# Shaping a minibinder for a KOW domain-containing protein

Our target is a KOW domain-containing protein from Planctomycetota, or possibly one domain of it. Its site combines a helical face, rich in hydrophobic side chains, with strands and loops bearing several arginines.

Target sequence: MTAYETKMESCFVALLQLEYVSMPLLPEEPDIFPANLLETVSVEAPWWAIYTRSRQEKALMRQLRQAEIAHYGPIIERRYRSPAGRLRKSYSPLFANYVFLQGDEEARYQAVCSGCVSRCVPVTQTDLLITDLRQVHALIGTGESLAPESRIEPGDIVRIKNGQFAGYEGRVIRREHEIRLVVDVRFMNQGVSVELDDCQMEVIGKIPAS

The binder has 63 residues, with two helices and a pair of strands between them.

Starting binder: DEYEETAKAYEALFKEFSRKLDEHDKAGSKENIEINMPSGTYYFTAKQLNRLIDLIIYMLDLL

Co-folded model of the target and the binder:
């Protein structure tokens, strides 16, 4: 039996053991440390965008949490249906291969020592990053159904004036029979959207055409 | 690399189990679903295989 077949067999046996005991699934892991990071951090505090090795965002975050190194790697719930219509859900990074680390060069170095890191990029506009991450973190915390948005498009930036998303700032996009609020992380040139009910909004700026 | 190998193994199980369950559902079959593994052949109801697929997703979410 090849090493690949041995690994598949051990993974399969683990699944059978879980199924046999009808064990409940474990709780979702935290994606931020400390829990109040985005509420307390100075706008001048140093930040890094850590580019991880494939699928090692959560492994990195576990090691960072154990080392008490401040970080945020947003995790969102994704729901989808199989071709036969069976409902599936998973919890995966909003930004594949990225974890944001708040700390100095020593913290960055410790992160690299985890073996989970491919490269690190210093964040120069930390005030913008913190602003954007606060909105993403708050939006995920609402429990609403969210969708990743892979690209920032030109258009108006609005502020929501009433309703459940009052105070959020972002773009509004229209898809088929729904309007969505998009909250972007400008460092990533990506964002996350939520379905928006009827509400009042104010244009507060523009994203220029490229 | 052990982490990568584990992820690849669960992804392969996910693909194969999903394929078998989709074929079963499309055919409207009431028979148990046969899964061939290196250790032997296993038979599952659609409910059991669906639960195994959910567990695979859970294991991948833990990685």
């Amino acid at each position: 039996m090849t090493a690949y077949e041995t690994k598949m067999e051990s993974c399969f046996v683990a699944l059978l053991q879980l199924e046999y005991v009808s064990m409940p699934l474990l709780p979702e892991e935290p994606d931020i440390f400390p829990a109040n990071l985005l509420e307390t951090v100075s706008v001048e505090a140093p930040w890094w965008a850590i580019y991880t090795r494939s699928r090692q965002e959560k492994a990195l975050m576990r090691q960072l949490r154990q080392a008490e190194i401040a970080h945020y790697g947003p995790i969102i719930e994704r729901r989808y249906r199989s071709p036969a219509g069976r409902l599936r859900k998973s919890y995966s990074p909003l930004f594949a291969n990225y974890v944001f680390l708040q700390g100095d060069e020593e913290a960055r170095y410790q992160a690299v020592c985890s073996g989970c890191v491919s490269r690190c990029v210093p964040v120069t506009q930390t005030d913008l990053l913190i602003t954007d991450l606060r909105q993403v973190h708050a939006l995920i915390g609402t429990g609403e159904s969210l969708a990743p948005e892979s690209r920032i498009e030109p258009g108006d930036i609005v502020r929501i004036k009433n309703g459940q998303f009052a105070g959020y700032e972002g773009r509004v996009i229209r898809r088929e029979h729904e309007i969505r609020l998009v909250v972007d992380v400008r460092f990533m040139n990506q964002g996350v959207s939520v379905e928006l009910d009827d509400c009042q909004m104010e244009v507060i700026g523009k994203i220029p055409a490229s | 690399d052990e982490y990568e190998e584990t992820a690849k193994a669960y992804e392969a199980l996910f693909k194969e189990f999903s394929r078998k369950l989709d074929e079963h559902d499309k055919a409207g079959s009431k028979e148990n679903i046969e899964i061939n593994m290196p250790s032997g052949t296993y038979y599952f109801t659609a409910k059991q295989l669906n639960r195994l697929i959910d567990l695979i997703i859970y294991m991948l979410d833990l990685l």

Nobody has made or tested these binders; all structures and binding effects are computed. Each mutant is compared with the parent, the best design so far, and its swaps carry forward only if it improves on that parent.

## The target's arginines and their surroundings

Problem: What happens to binding when we swap Ile53 to His in the binder's second helix?

Solution: It is predicted to go down. Ile53 rests against target Arg88, whereas the mutant has no reliably modelled position on the target, leaving the cause unclear.

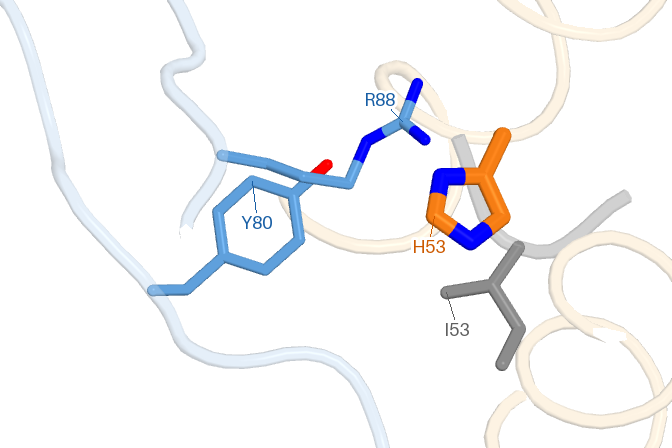
Ile53 to His, with the old side chain gray, the new one orange, and target Tyr80 and Arg88 blue. Only one of the repeated predictions is pictured each time, with dashes for its possible hydrogen bonds; the text goes by what most predictions agree on, which may be fewer bonds.

Problem: Weaker or stronger: the binder with Glu4 to Asp and Phe14 to Leu, both in its first helix?

Solution: Neither, by prediction. The shorter Asp4 keeps the salt bridge to target Arg55. Phe14 only grazes target Tyr80, so Leu14, with no lasting contact, seems to give up little.

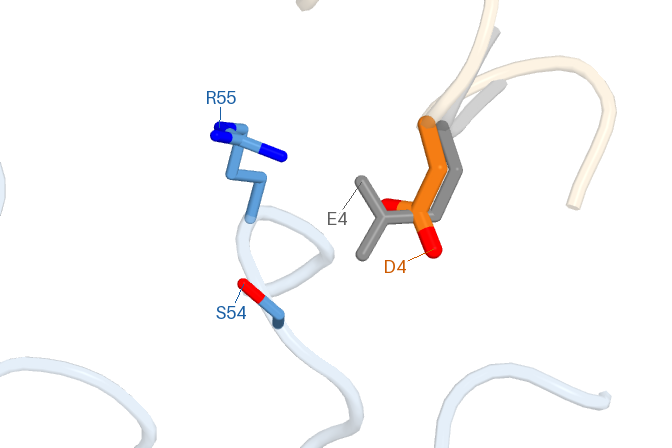
Glu4 to Asp beside target Ser54 and Arg55.

Problem: Would Asp25 to Lys, in the first helix, make a stronger or a weaker candidate?

Solution: Weaker, the prediction suggests. Asp25 touches target Ala84 and forms a salt bridge with Arg86. The mutant cannot be placed with confidence, plausibly because lysine turns that attraction into repulsion.

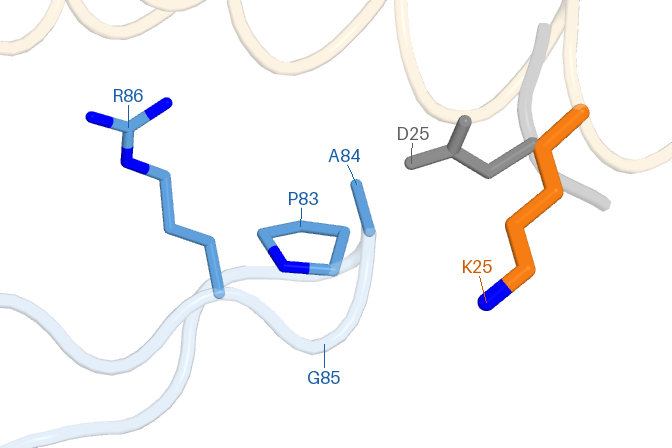
Asp25 to Lys near target Pro83, Ala84, Gly85 and Arg86.

Problem: Should Met37 to Lys, in the first strand, and Ala46 to Lys, in the second helix, go into affinity maturation?

Solution: No; together they undermine predicted binding. Met37 lies against target Phe12, and Ala46 skims target Arg86. The mutant finds no convincing fit. Positive charge could be unwelcome beside either, and we cannot separate the swaps.

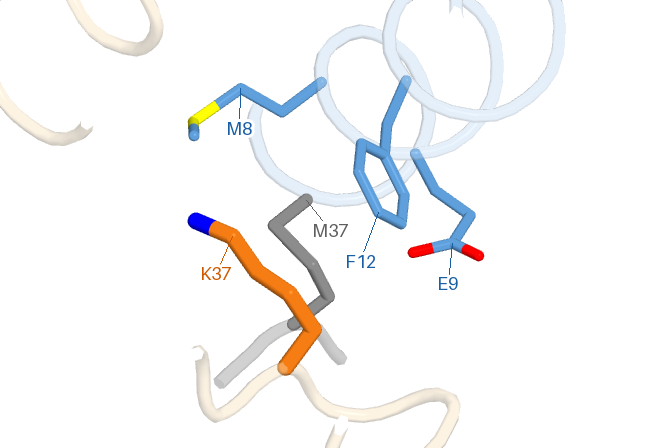
Met37 to Lys, overlaid on the parent's bound position, near target Met8, Glu9 and Phe12.

Problem: What happens to binding with Ile57 to Gly in the second helix?

Solution: It is predicted to fall sharply. Ile57 nestles against target Arg88 and Ser90, and no dependable complex emerges without it. Glycine removes that packing surface and may also loosen the helix.

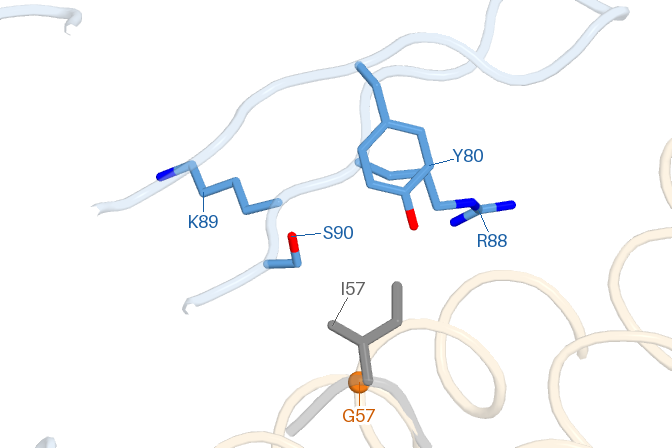
Ile57 to Gly near target Tyr80, Arg88 and Ser90.

Problem: Weaker or stronger: the binder with Ile57 to Glu?

Solution: Much weaker, by prediction. Glutamate could in principle pair with target Arg88, yet the mutant has no clear placement. Taken with glycine, this suggests the position needs nonpolar bulk.

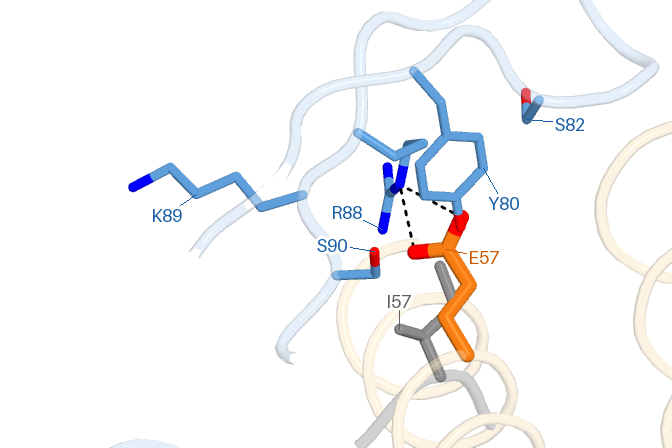
Ile57 to Glu near target Ser82, Arg88 and Ser90.

Problem: Would Leu21 to Ile, in the first helix, make a stronger or a weaker candidate?

Solution: Far weaker, as modelled. Leu21 leans on target Arg86, while the mutant's placement is uncertain. These side chains are equal in size, so shape probably matters: isoleucine branches closer to the backbone.

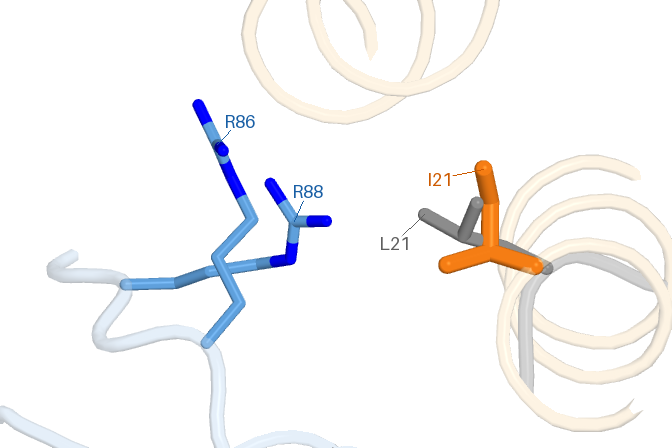
Leu21 to Ile beside target Arg86 and Arg88.

## Along the binder's first helix

Problem: Should Lys8 to Glu and Ser18 to Asp go into affinity maturation?

Solution: Yes; the pair boosts predicted binding, and this mutant becomes the parent. Position 8 makes no lasting contact before or after. Ser18 makes none either, but Asp18 hydrogen-bonds to target Ser82 and the backbone of Ala84, against which it also rests. Binder Asn50 gains a hydrogen bond to target Arg86. This comparison alone cannot divide the credit.

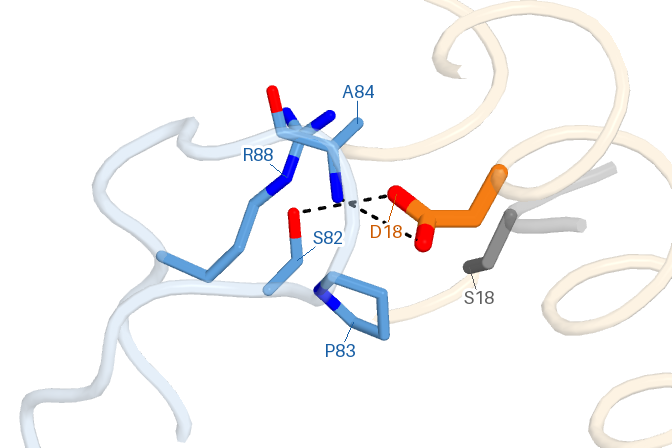
Ser18 to Asp near target Ser82, Pro83, Ala84 and Arg88.

Problem: What happens to binding with Glu4 to Gln?

Solution: It is expected to go down. In this parent Glu4 merely brushes target Ser54, and Gln4 brushes Ser54 and Arg55. Those contacts explain little, though losing negative charge near the arginine may matter, which would fit the earlier tolerance of aspartate.

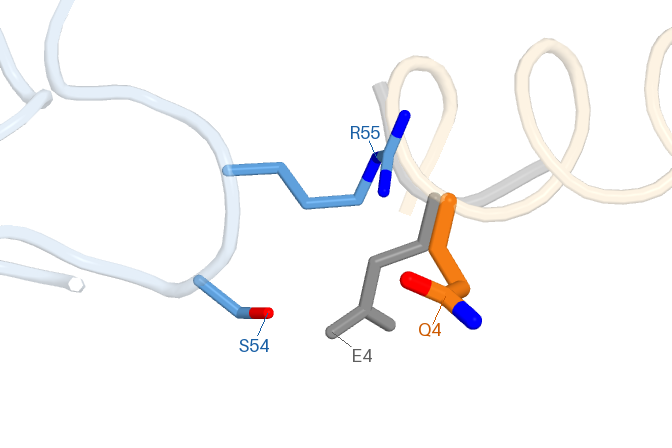
Glu4 to Gln beside target Ser54 and Arg55.

Problem: Weaker or stronger: the binder with Leu21 to Trp?

Solution: Much weaker, as computed. Tryptophan still meets target Arg86, but binder Asp25 loses its salt bridge to that arginine, and binder Ile57 and Asp61 no longer pack against target Ser90. The large ring probably disturbs the surrounding fit, again pointing to leucine's shape.

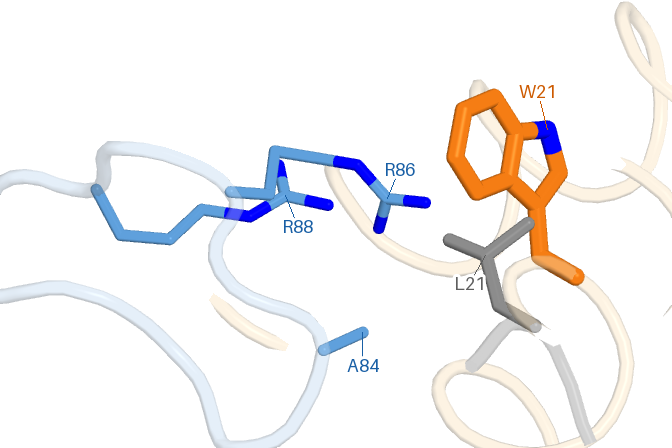
Leu21 to Trp near target Ala84, Arg86 and Arg88.

Problem: Would Asp18 to Ser make a stronger or a weaker candidate?

Solution: Weaker, the prediction suggests. Serine gives up the hydrogen bonds to target Ser82 and Ala84, and binder Asn50 loses its bond to target Arg86. Because binder Glu8 remains, this isolates a contribution from Asp18, whose carboxylate presumably reaches donors that serine cannot.

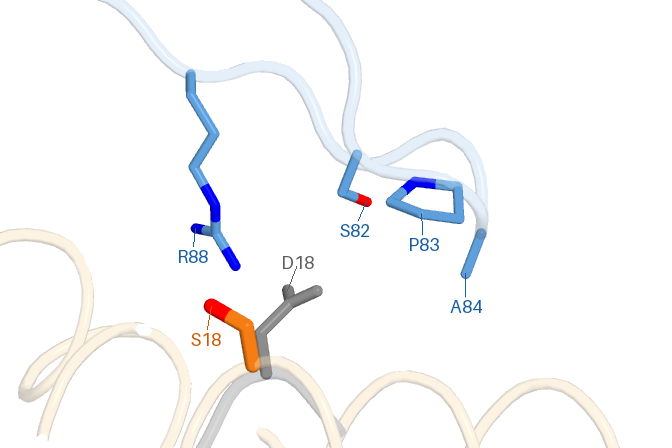
Asp18 to Ser near target Ser82, Pro83, Ala84 and Arg88.

## The binder's second helix and first strand

Problem: Should Ile53 to His, made in the present parent, go into affinity maturation?

Solution: Yes; predicted binding improves, and the mutant becomes the parent. Histidine keeps isoleucine's contact with target Arg88 and adds a hydrogen bond. Binder Phe14 and the backbone of Asn50 also engage that arginine, although binder Asp54 loses its salt bridge to it.

The same swap sets the starting design back. Only Glu8 and Asp18 distinguish the two parents, so perhaps Asp18 holds the nearby target loop in a way that suits histidine.

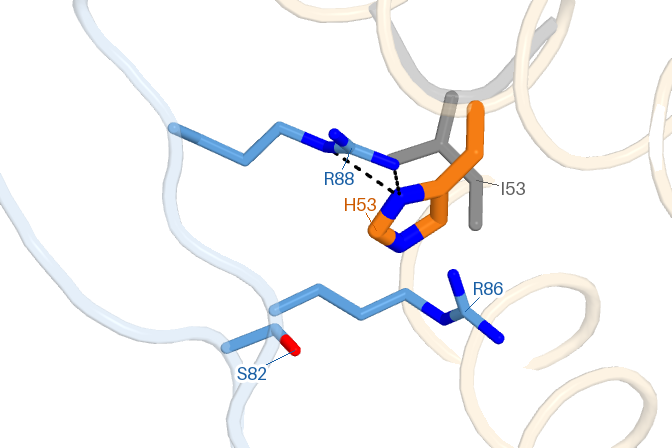
Ile53 to His near target Ser82, Arg86 and Arg88.

Problem: What happens to binding with Met37 to His in the strand and Leu55 to Asn in the helix?

Solution: It is predicted to drop steeply. His37 stays against target Phe12 and hydrogen-bonds to Glu9, but loses methionine's contact with Met8. Leu55 touches target Leu18, Glu19 and Leu25, of which Asn55 keeps only Leu18. Both swaps put polar groups against hydrophobic surface, so either could be responsible.

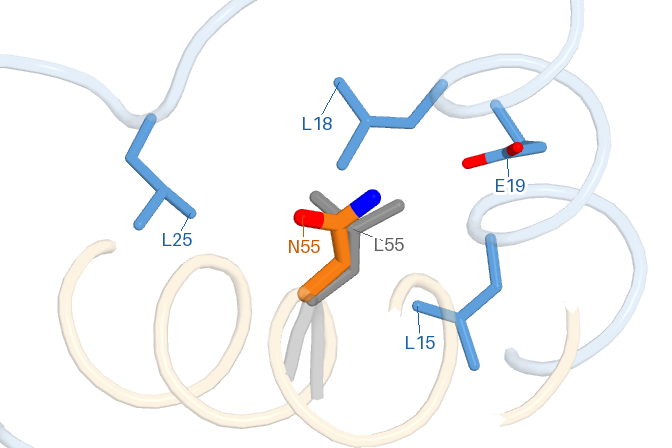
Leu55 to Asn near target Leu15, Leu18, Glu19 and Leu25.

Problem: Weaker or stronger: the present parent with Ile57 to Glu?

Solution: Far weaker, by prediction. Ile57 still sits against target Arg88 and Ser90, and glutamate again yields no trustworthy complex. The apparent need for nonpolar packing holds in both backgrounds.

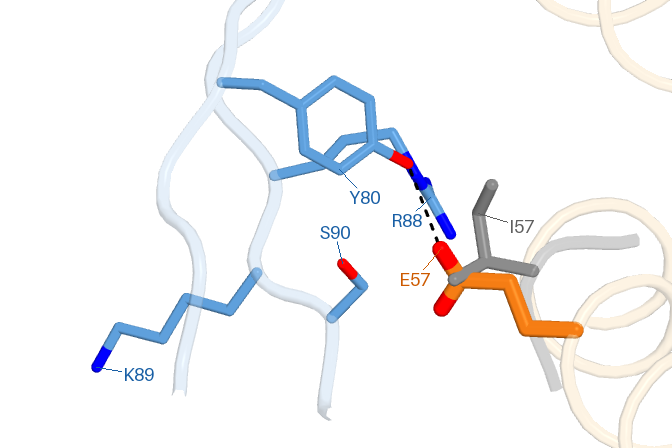
Ile57 to Glu near target Tyr80, Arg88 and Ser90.

Problem: Would Asn50 to Asp, in the second helix, make a stronger or a weaker candidate?

Solution: Stronger, as modelled, and it becomes the parent. Asparagine's side-chain hydrogen bonds to target Arg86 and Arg88 become salt bridges, while its backbone bond to Arg88 survives. Binder His53 also gains contact with target Arg86. Aspartate likely helps by adding complementary charge with almost no change in shape.

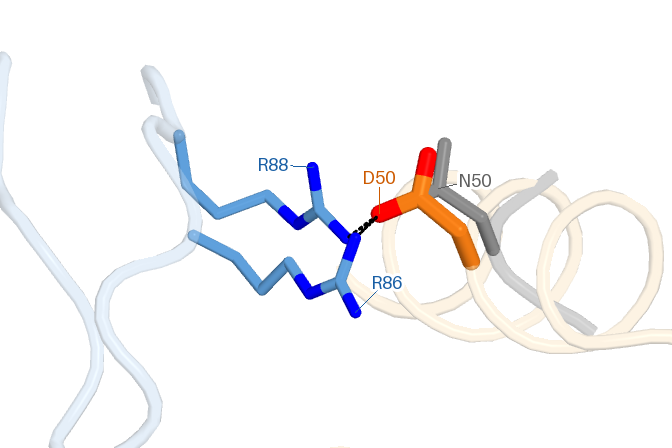
Asn50 to Asp beside target Arg86 and Arg88.

## Around the target's helical face

Problem: Should Pro38 to Val, in the loop between the binder's strands, go into affinity maturation?

Solution: It is optional; predicted binding is about the same, so the parent keeps proline. Both residues touch target Met1 and Glu5. Valine also reaches target Glu9 and bonds to it through a backbone NH, which proline lacks, yet the added contacts bring no evident benefit.

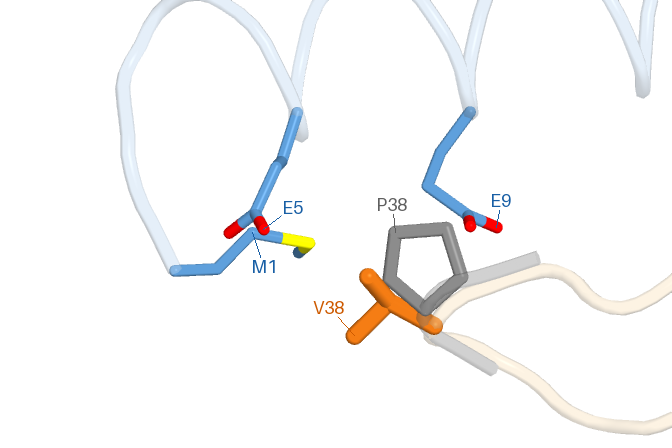
Pro38 to Val near target Met1, Glu5 and Glu9.

Problem: What happens to binding with Ala12 to Gly in the first helix?

Solution: It is expected to stay put, and the parent keeps alanine. Ala12 meets target Met8, whereas glycine only grazes target Tyr4. That methyl group's contact appears dispensable.

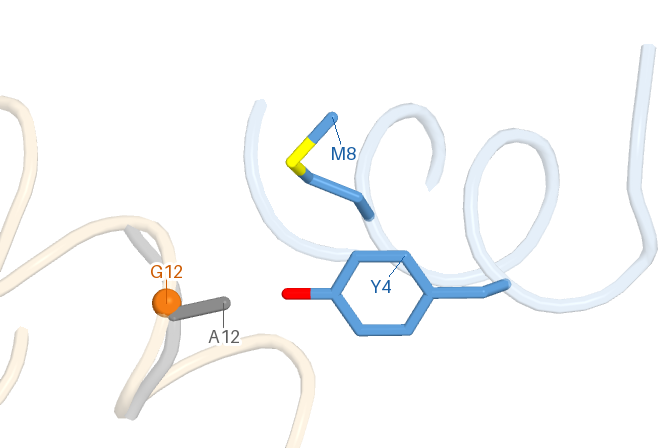
Ala12 to Gly beside target Tyr4 and Met8.

Problem: Weaker or stronger: the binder with Tyr58 to Met in the second helix?

Solution: Weaker, as computed. Tyrosine lies against target Leu18 and Leu25, while methionine contacts Leu26 instead. A broad, rigid ring probably covers this hydrophobic patch better than a flexible chain.

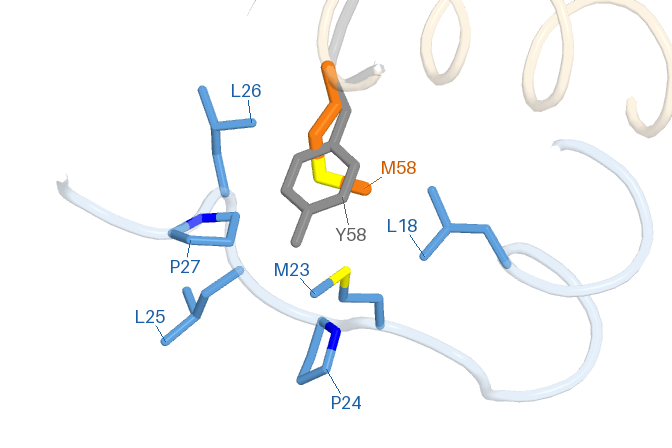
Tyr58 to Met near target Leu18, Leu25 and Leu26.

## The whole interface

The best design carries Lys8 to Glu, Ser18 to Asp, Asn50 to Asp and Ile53 to His. It is predicted to bind far better than the start, with a confidently modelled interface.

Final binder: DEYEETAEAYEALFKEFDRKLDEHDKAGSKENIEINMPSGTYYFTAKQLDRLHDLIIYMLDLL

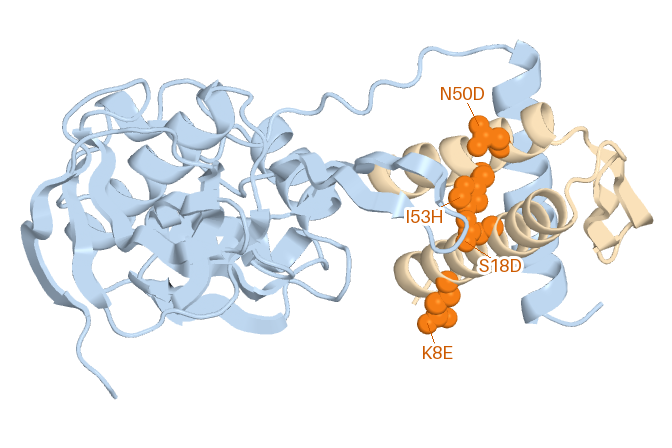
The final complex, with the target pale blue, the binder pale orange, and side chains that differ from the start as orange spheres.

What does this target want? Around its Arg86 and Arg88, the predictions favor binder acids alongside closely fitting hydrophobic residues: Asp25 and Asp50 for salt bridges, Leu21 and Ile57 for packing. They also favor Asp18 for hydrogen bonds to target Ser82 and Ala84, and His53 once Glu8 and Asp18 are present.

On the target's helical face, they favor retaining the binder's aromatic Tyr58 and probably its nonpolar Met37 and Leu55, though those two change only in double mutants. Binder Leu13, Phe17, Tyr42 and Phe44 also surround target Phe12, but no swap probes them. An acid seems preferable at binder position 4, while positions 12 and 38 tolerate the swaps tried.

The predictions argue against positive charge at binder position 25, altered branching or extra bulk at 21, glycine or glutamate at 57, and assuming that a swap behaves alike in every parent.